# Substitutions in an antibody Fv modelled against a Bacilli single-stranded DNA-binding protein

Target, a single-stranded DNA-binding protein from Bacilli: MINRFIGVGRLTKDPEFRTTPNGVSVTTFTIAVNRTFTNAQGEREADFINCVTFRKQADNVNKFLTKGSLAGVEGRVQTRSYENNEGRRIFVTEVVCDSVQFLDTKNNNGNNNRQQTEQTQQENPFDNGNDFPDLPF

Starting Fv, numbered sequentially along each chain: VH: EVQLQESGPSLVKPSQTLSLTCSVTGDSVSSDLWNWIRKFPGNKLEYMGYIDKRGITGYNPSLESRISITRDTSKNQYYLQLNSVTTEDTATYFCARINVEKNDGYWGQGTTLTVSS VL: QAVVTQESALTTSPGETVTLTCRSSTGFDPERDDINWVQEKPDHLFTGLIGGTSNRFPGVPARFSGSLIGDKAALTITGAQTEDEAIYFCALDSEGNLVFGGGTKLTVL

A model of the two together, with the target as the first chain:
């Protein structure tokens, strides 16, 4: 059946990298994807999309993307659950990435451009960043 | 070439703590993920756990309450501690580094540990 | 937790092609999972053979190859030799949850 996610957004914090027992690279990150409209207070809210990448792509995402980086993500949505220490079942939704495109053309020579990160005003509920994204919509 | 060598006691009494050392040459323990694996009498392998580049550990759930894996980067060693052992913990213990991105898989020669009174 | 199943024993002859299989109770997701093959010879001599499902480690003879066949991982020995008599384990790594199969005893007669 059809299962596809395609989205463009800015990373809410630096990617998190790890290696598995067989030496497979895994990088996780979250993008903030702005909605096409503003709320009653004139604020543009975002959707926060959890992404996971593997192997060579994981190495590249970890190396080249940072908080505030603009990325295009394509992949499949995968859900899973676990029980927390209180016995509650926690559901997690992730995009397993087939492709991650690095879209920051204005600041390609400096990933730590302060102007870019300081212009982000919307907070990820999983992060304290000030990412008011300069997103395509 | 990476080499791994297990060391530690060959005999531990029940209820005590098993402590083993893996000495690594040819690469740094801080540059990769390192594993502990054991083989029981009867040829069954059990994955025990790992310590990764950042010192973060992951353990087999069946051992989680008793196992600890640590490292000492200055000695280029990593360690296995297993608490409250029983005779069922009698096995040959191996350290291993598997890395498909570096296209290699190194195992130590193993050290046999017997738990008996 | 996944259960990894292998044939308990196989017999072959020098020069023959033999295929060992490895199946996971949770299936195999080529994006999230990785299969390694390791050989055990007497006195606990473990040698890594295959990682990433199909990549031979350095120094491993070309007669060893890894692949996927349907829903199983496979280790194929093309032109088996008497020194290939050993126990072969597959190891499934699913994002940090590493599980070994029960091992296949290969006899070369």

All structures and effects on binding were computed rather than measured.

## Light-chain L98R

The light-chain L98R variant, set against the starting design, was predicted to be a far weaker binder. L98, in CDR-L3, had packed against target P21, as had heavy-chain L33, N35, Y47 and Y50. The variant could not be placed reliably on the target, but a long, charged side chain probably suited this crowded, largely nonpolar site poorly. The starting design remained the current lead.

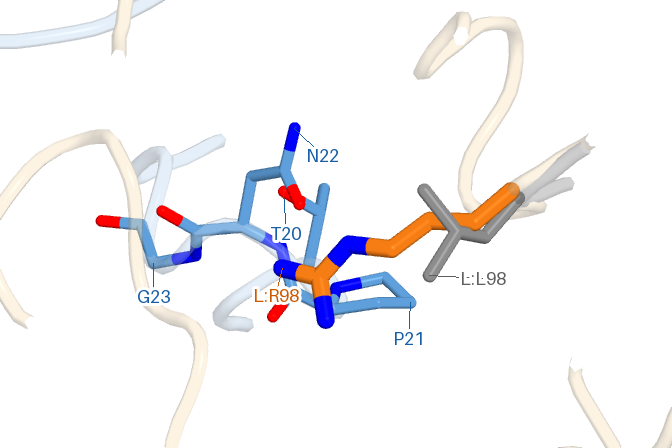
Light-chain L98R laid onto the earlier design's pose, with the old side chain in gray, the new one in orange and target T20, P21, N22 and G23 in blue. Throughout, dashed lines are the polar contacts of just the one model drawn; the text counts only contacts that most of the models share.

## Heavy-chain D32E + I98Y

Heavy-chain D32E + I98Y did essentially nothing to predicted binding relative to the current lead. Position 32, in CDR-H1, made no consistent target contact in either form. In CDR-H3, Y98 kept the packing of I98 against target N22 but lost its backbone hydrogen bond with target G23.

Heavy-chain V100 also shifted from target N22 to G23, while light-chain D34 and N36 gained contacts with N22. These gains and losses may have cancelled. Neither substitution was kept.

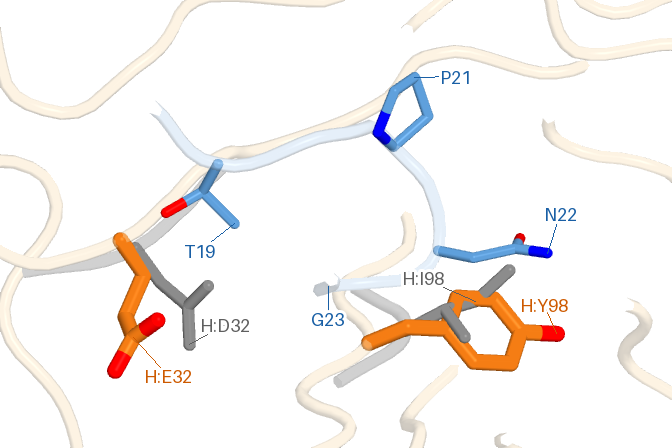
Heavy-chain D32E + I98Y with target T19, P21, N22 and G23.

## Light-chain A91I

Light-chain A91I gave a far worse binding prediction than the current lead and was discarded. A91, in CDR-L3, had only grazed target N22, and no dependable model of the new complex emerged. The contacts did not explain the loss, although the branched isoleucine may have crowded neighbouring antibody residues.

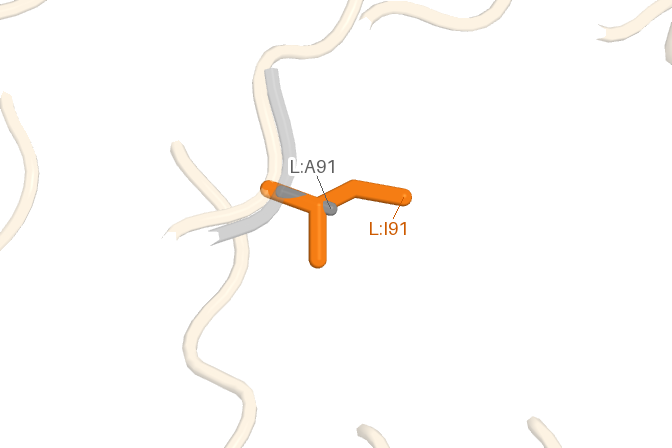
Light-chain A91I laid onto the earlier design's pose, with no target residue near enough to be drawn.

## Heavy-chain D32Q + I98L

Heavy-chain D32Q + I98L produced looser predicted binding than the current lead. D32 had lacked a stable target contact, whereas I98 had engaged target N22 and G23. The variant's position on the target was uncertain, so the loss could not be traced to either substitution. Because the tyrosine variant had held level, isoleucine did not appear strictly required. The pair was dropped.

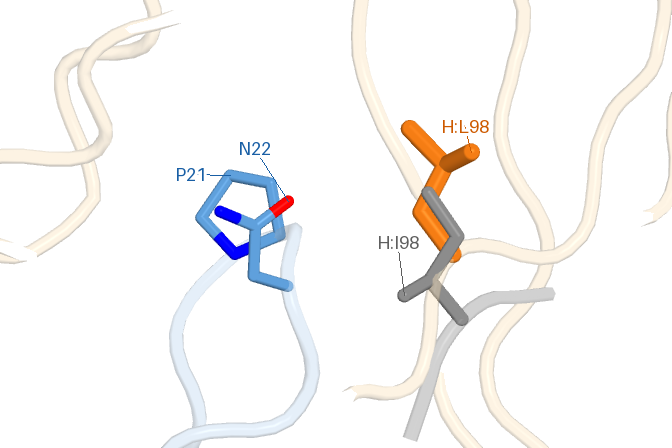
Heavy-chain I98L with target P21 and N22.

## Light-chain R32G + G96D

Light-chain R32G + G96D was predicted to diminish affinity sharply against the current lead. R32, in CDR-L1, had packed against target F54 and Q78, hydrogen-bonded to Q78 and formed a salt bridge with E94, despite the nearby positive charge of target R80. G96, in CDR-L3, had only brushed target R18, T20 and P21.

No reliable complex was obtained. Removal of the arginine side chain was a plausible cause, but the new aspartate could also have contributed. Neither was retained.

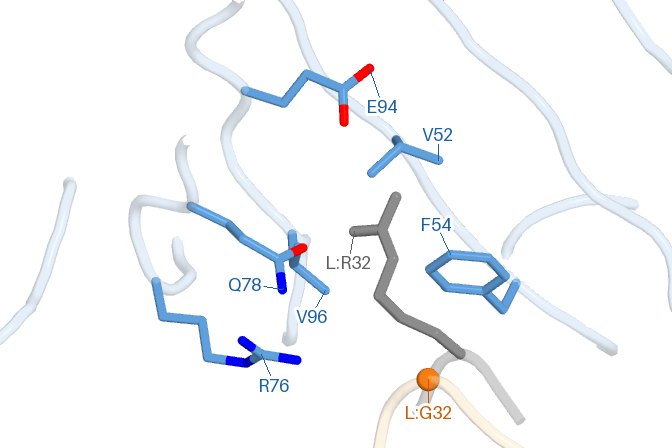
Light-chain R32G laid onto the earlier design's pose, with target V52, F54, R76, Q78, E94 and V96.

## Light-chain G96F

The light-chain G96F variant was predicted to be a stronger binder than the current lead. Where glycine had made only marginal contact, phenylalanine packed against target R18, T19, T20 and V26. The ring probably covered unused surface, since arginine and threonine, like valine, have nonpolar portions. This apparently outweighed the loss of a hydrogen bond between the light-chain E95 backbone and target R18. The variant became the current lead.

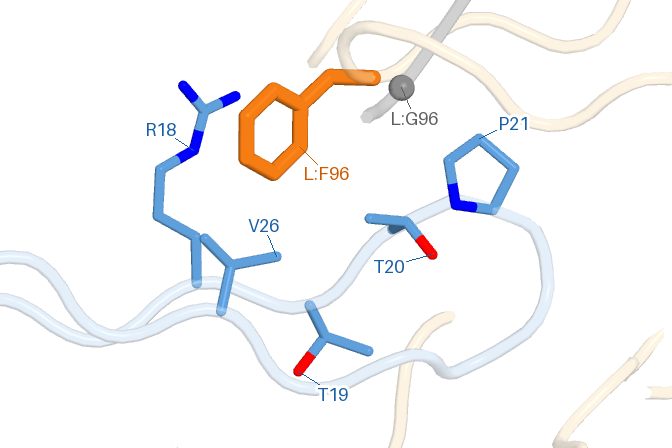
Light-chain G96F with target R18, T19, T20, P21 and V26.

## Heavy-chain S30A + light-chain E31V

Heavy-chain S30A + light-chain E31V improved predicted binding relative to the current lead. Heavy-chain position 30, in CDR-H1, had no lasting target contact before or after. Light-chain E31, in CDR-L1, had packed against target V96 and hydrogen-bonded through its backbone to R55, but lay near the like charge of target D98.

Valine preserved both contacts, removed that charge and added packing against target F54. A nonpolar residue plausibly suited this patch better, though the substitutions were not tested separately. Both were carried forward.

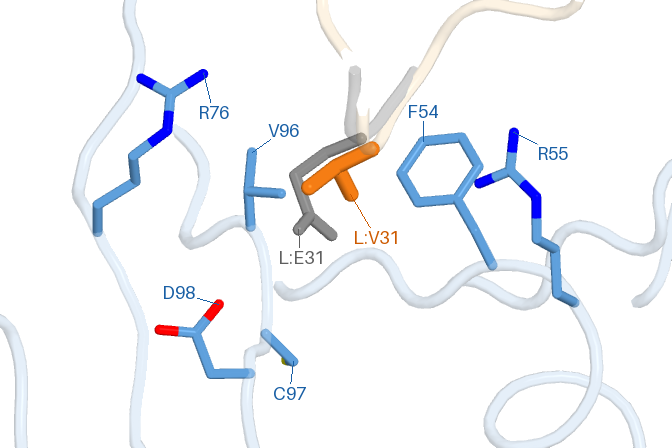
Light-chain E31V with target F54, R55, R76, V96, C97 and D98.

## Light-chain L98M

Compared with the current lead, light-chain L98M gave a far worse binding prediction and was not kept. Methionine still packed against target P21, and heavy-chain Y50 and light-chain D93 gained contacts. However, heavy-chain L33, N99 and E101 lost contacts with target T20, G23 and the S25 backbone, respectively.

These shifts did not clearly account for so large a drop. Together with L98R, the result suggested that the site depended on leucine's compact, branched shape as well as its hydrophobicity.

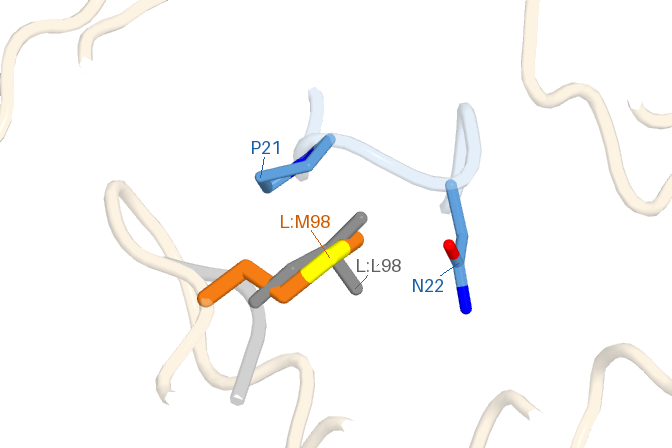
Light-chain L98M with target P21 and N22.

## Heavy-chain L33F + light-chain D33E

Heavy-chain L33F + light-chain D33E produced much looser predicted binding than the current lead. In CDR-H1, leucine had packed along target T19, T20 and P21, whereas phenylalanine met T19 and G23. In CDR-L1, the D33 backbone had hydrogen-bonded to target R55, which E33 scarcely reached.

Light-chain P30 and D34 picked up interactions with R55, but light-chain V31 lost its packing on target F54 and heavy-chain Y50 its hydrogen bond to target R18. Either larger side chain may have disturbed the fit, and both were dropped.

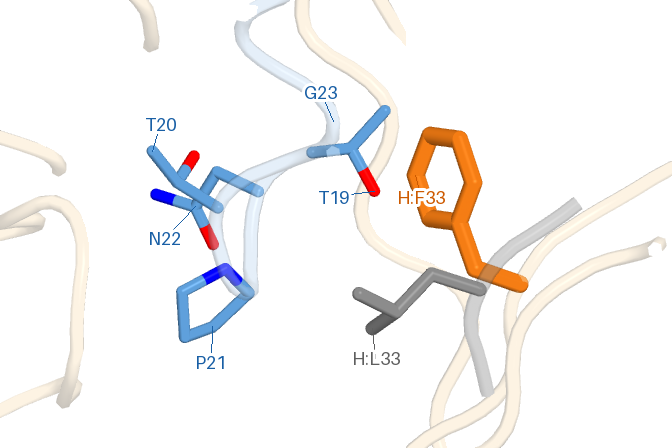
Heavy-chain L33F with target T19, T20, P21, N22 and G23.

## Heavy-chain K53Q + I56R

Heavy-chain K53Q + I56R, both in CDR-H2, was predicted to enhance affinity over the current lead. K53 had only skimmed target F17 and T19, and I56 had made no consistent contact. Q53 hydrogen-bonded to T19, while R56 formed a salt bridge with target E16 and packed against R18.

The new pairings appeared to outweigh both the like charges of R56 and target R18 and the lost packing of heavy-chain Y50 on target P21. Their separate contributions were unresolved. This variant became the current lead.

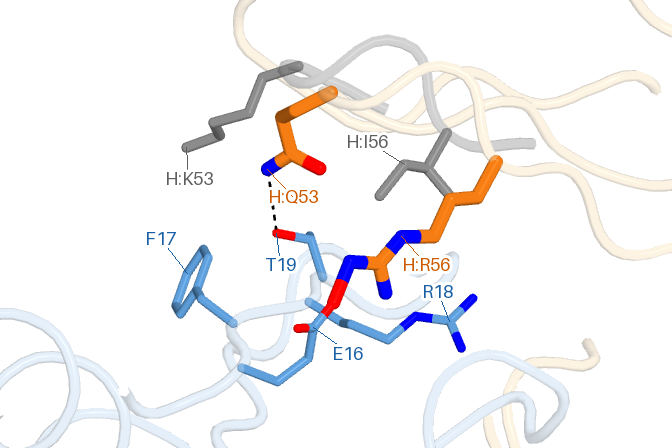
Heavy-chain K53Q + I56R with target E16, F17, R18 and T19.

## Light-chain R32M + D34S

The light-chain R32M + D34S variant was predicted to be a far weaker binder than the current lead. Methionine kept the packing on target F54 but lost arginine's contacts with Q78 and its salt bridge with E94. Serine, also in CDR-L1, retained a hydrogen bond to target N22 but not aspartate's packing on N22 and V24.

Despite some new contacts elsewhere, the salt bridge between heavy-chain R56 and target E16 also disappeared. Both variants lacking light-chain R32 thus fared poorly, although each carried a second substitution. The pair was discarded.

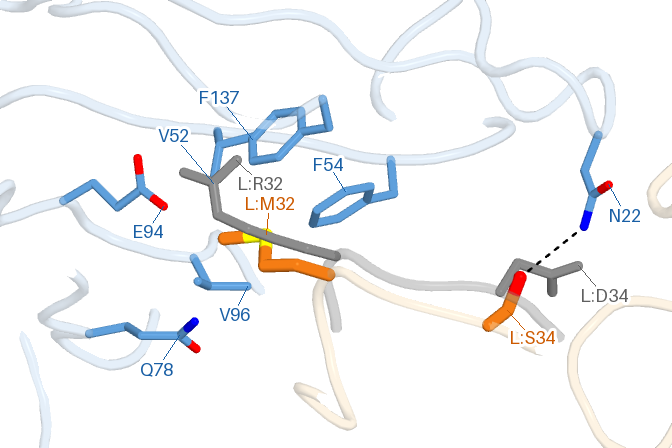
Light-chain R32M + D34S, with the old binder laid onto the new pose, beside target N22, V52, F54, Q78, E94, V96 and F137.

## Light-chain D93V

Light-chain D93V reduced predicted binding relative to the current lead and was set aside. D93, in CDR-L3, had hydrogen-bonded to target T20 and the N22 backbone. Valine still packed against N22, but its side chain could form neither bond, which probably explained the decline. Light-chain N36 gained packing on target N22, while light-chain R32 lost packing on target Q78.

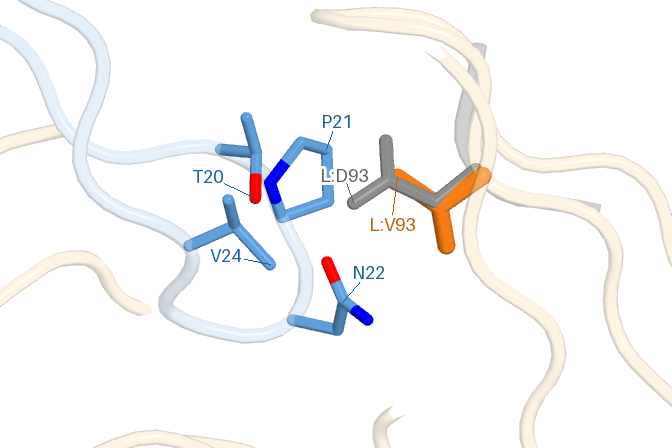
Light-chain D93V with target T20, P21, N22 and V24.

## Light-chain D34Y

Light-chain D34Y gave a far worse binding prediction than the current lead. Aspartate had hydrogen-bonded to target N22 and packed against N22 and V24. Tyrosine packed against V24 and R55 and no longer engaged N22.

Heavy-chain E101 gained a salt bridge with target R55 but lost its hydrogen bonds and packing with target S25. The bulky ring therefore seemed to disrupt polar contacts on both antibody chains. It was not retained.

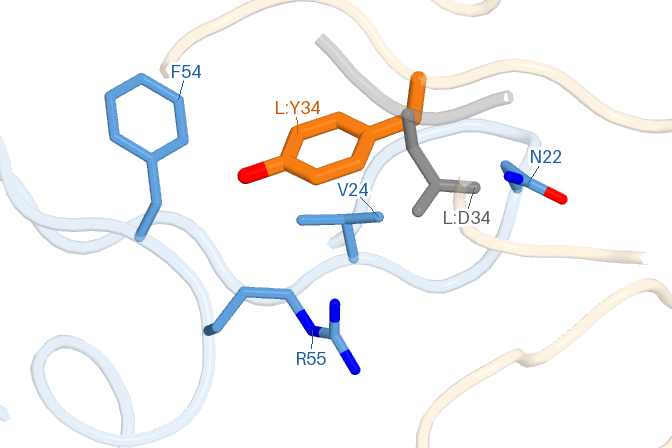
Light-chain D34Y with target N22, V24, F54 and R55.

## Heavy-chain R56H + I98W

Heavy-chain R56H + I98W produced looser predicted binding than the current lead. Histidine, shorter and mostly uncharged, kept neither arginine's salt bridge with target E16 nor its packing on R18. Tryptophan still packed against target N22 and gained hydrogen bonds to N22 and the P21 backbone, but lacked the backbone bond with G23.

Heavy-chain Q53 and N35 also lost their hydrogen bonds to target T19 and P21, although heavy-chain Y50 gained contacts with both. Weakened CDR-H2 pairing was a plausible cause, but a cost from tryptophan could not be excluded. Neither substitution was kept.

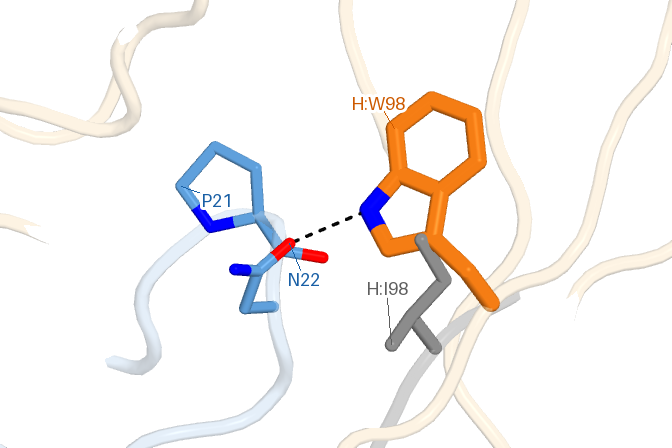
Heavy-chain I98W with target P21 and N22.

## Final design and target preferences

The best design carried heavy-chain S30A + K53Q + I56R and light-chain E31V + G96F. It was predicted to bind far better than the start, with moderate confidence in the modelled interface.

Final Fv: VH: EVQLQESGPSLVKPSQTLSLTCSVTGDSVASDLWNWIRKFPGNKLEYMGYIDQRGRTGYNPSLESRISITRDTSKNQYYLQLNSVTTEDTATYFCARINVEKNDGYWGQGTTLTVSS VL: QAVVTQESALTTSPGETVTLTCRSSTGFDPVRDDINWVQEKPDHLFTGLIGGTSNRFPGVPARFSGSLIGDKAALTITGAQTEDEAIYFCALDSEFNLVFGGGTKLTVL

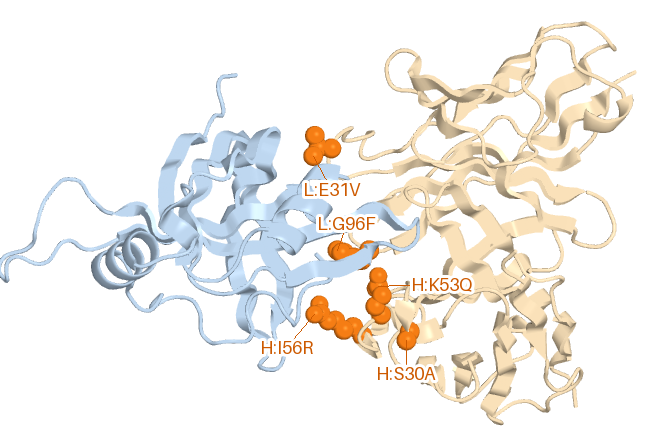
The whole final complex, with the target in pale blue, the binder in pale orange and side chains differing from the start as orange spheres.

The predictions favored a close fit around the target's P21–N22 loop. P21 was best served by leucine at light-chain 98, alongside heavy-chain L33, N35 and Y47. N22 and its neighbours favored small hydrogen-bonding side chains, aspartates here, at light-chain 34 and 93, while CDR-H3 supplied bonds along target N22–S25.

Predicted gains came beside this core: an aromatic ring at light-chain 96 over target R18–T20 and V26 and, in paired substitutions, a nonpolar residue at light-chain 31 against target F54 and V96, and glutamine and arginine at heavy-chain 53 and 56 facing target T19 and E16. The models also favored keeping light-chain R32 against target F54, Q78 and E94. They disfavored longer side chains at light-chain 98, added bulk at light-chain 34 or 91, and loss of the polar group at light-chain 93.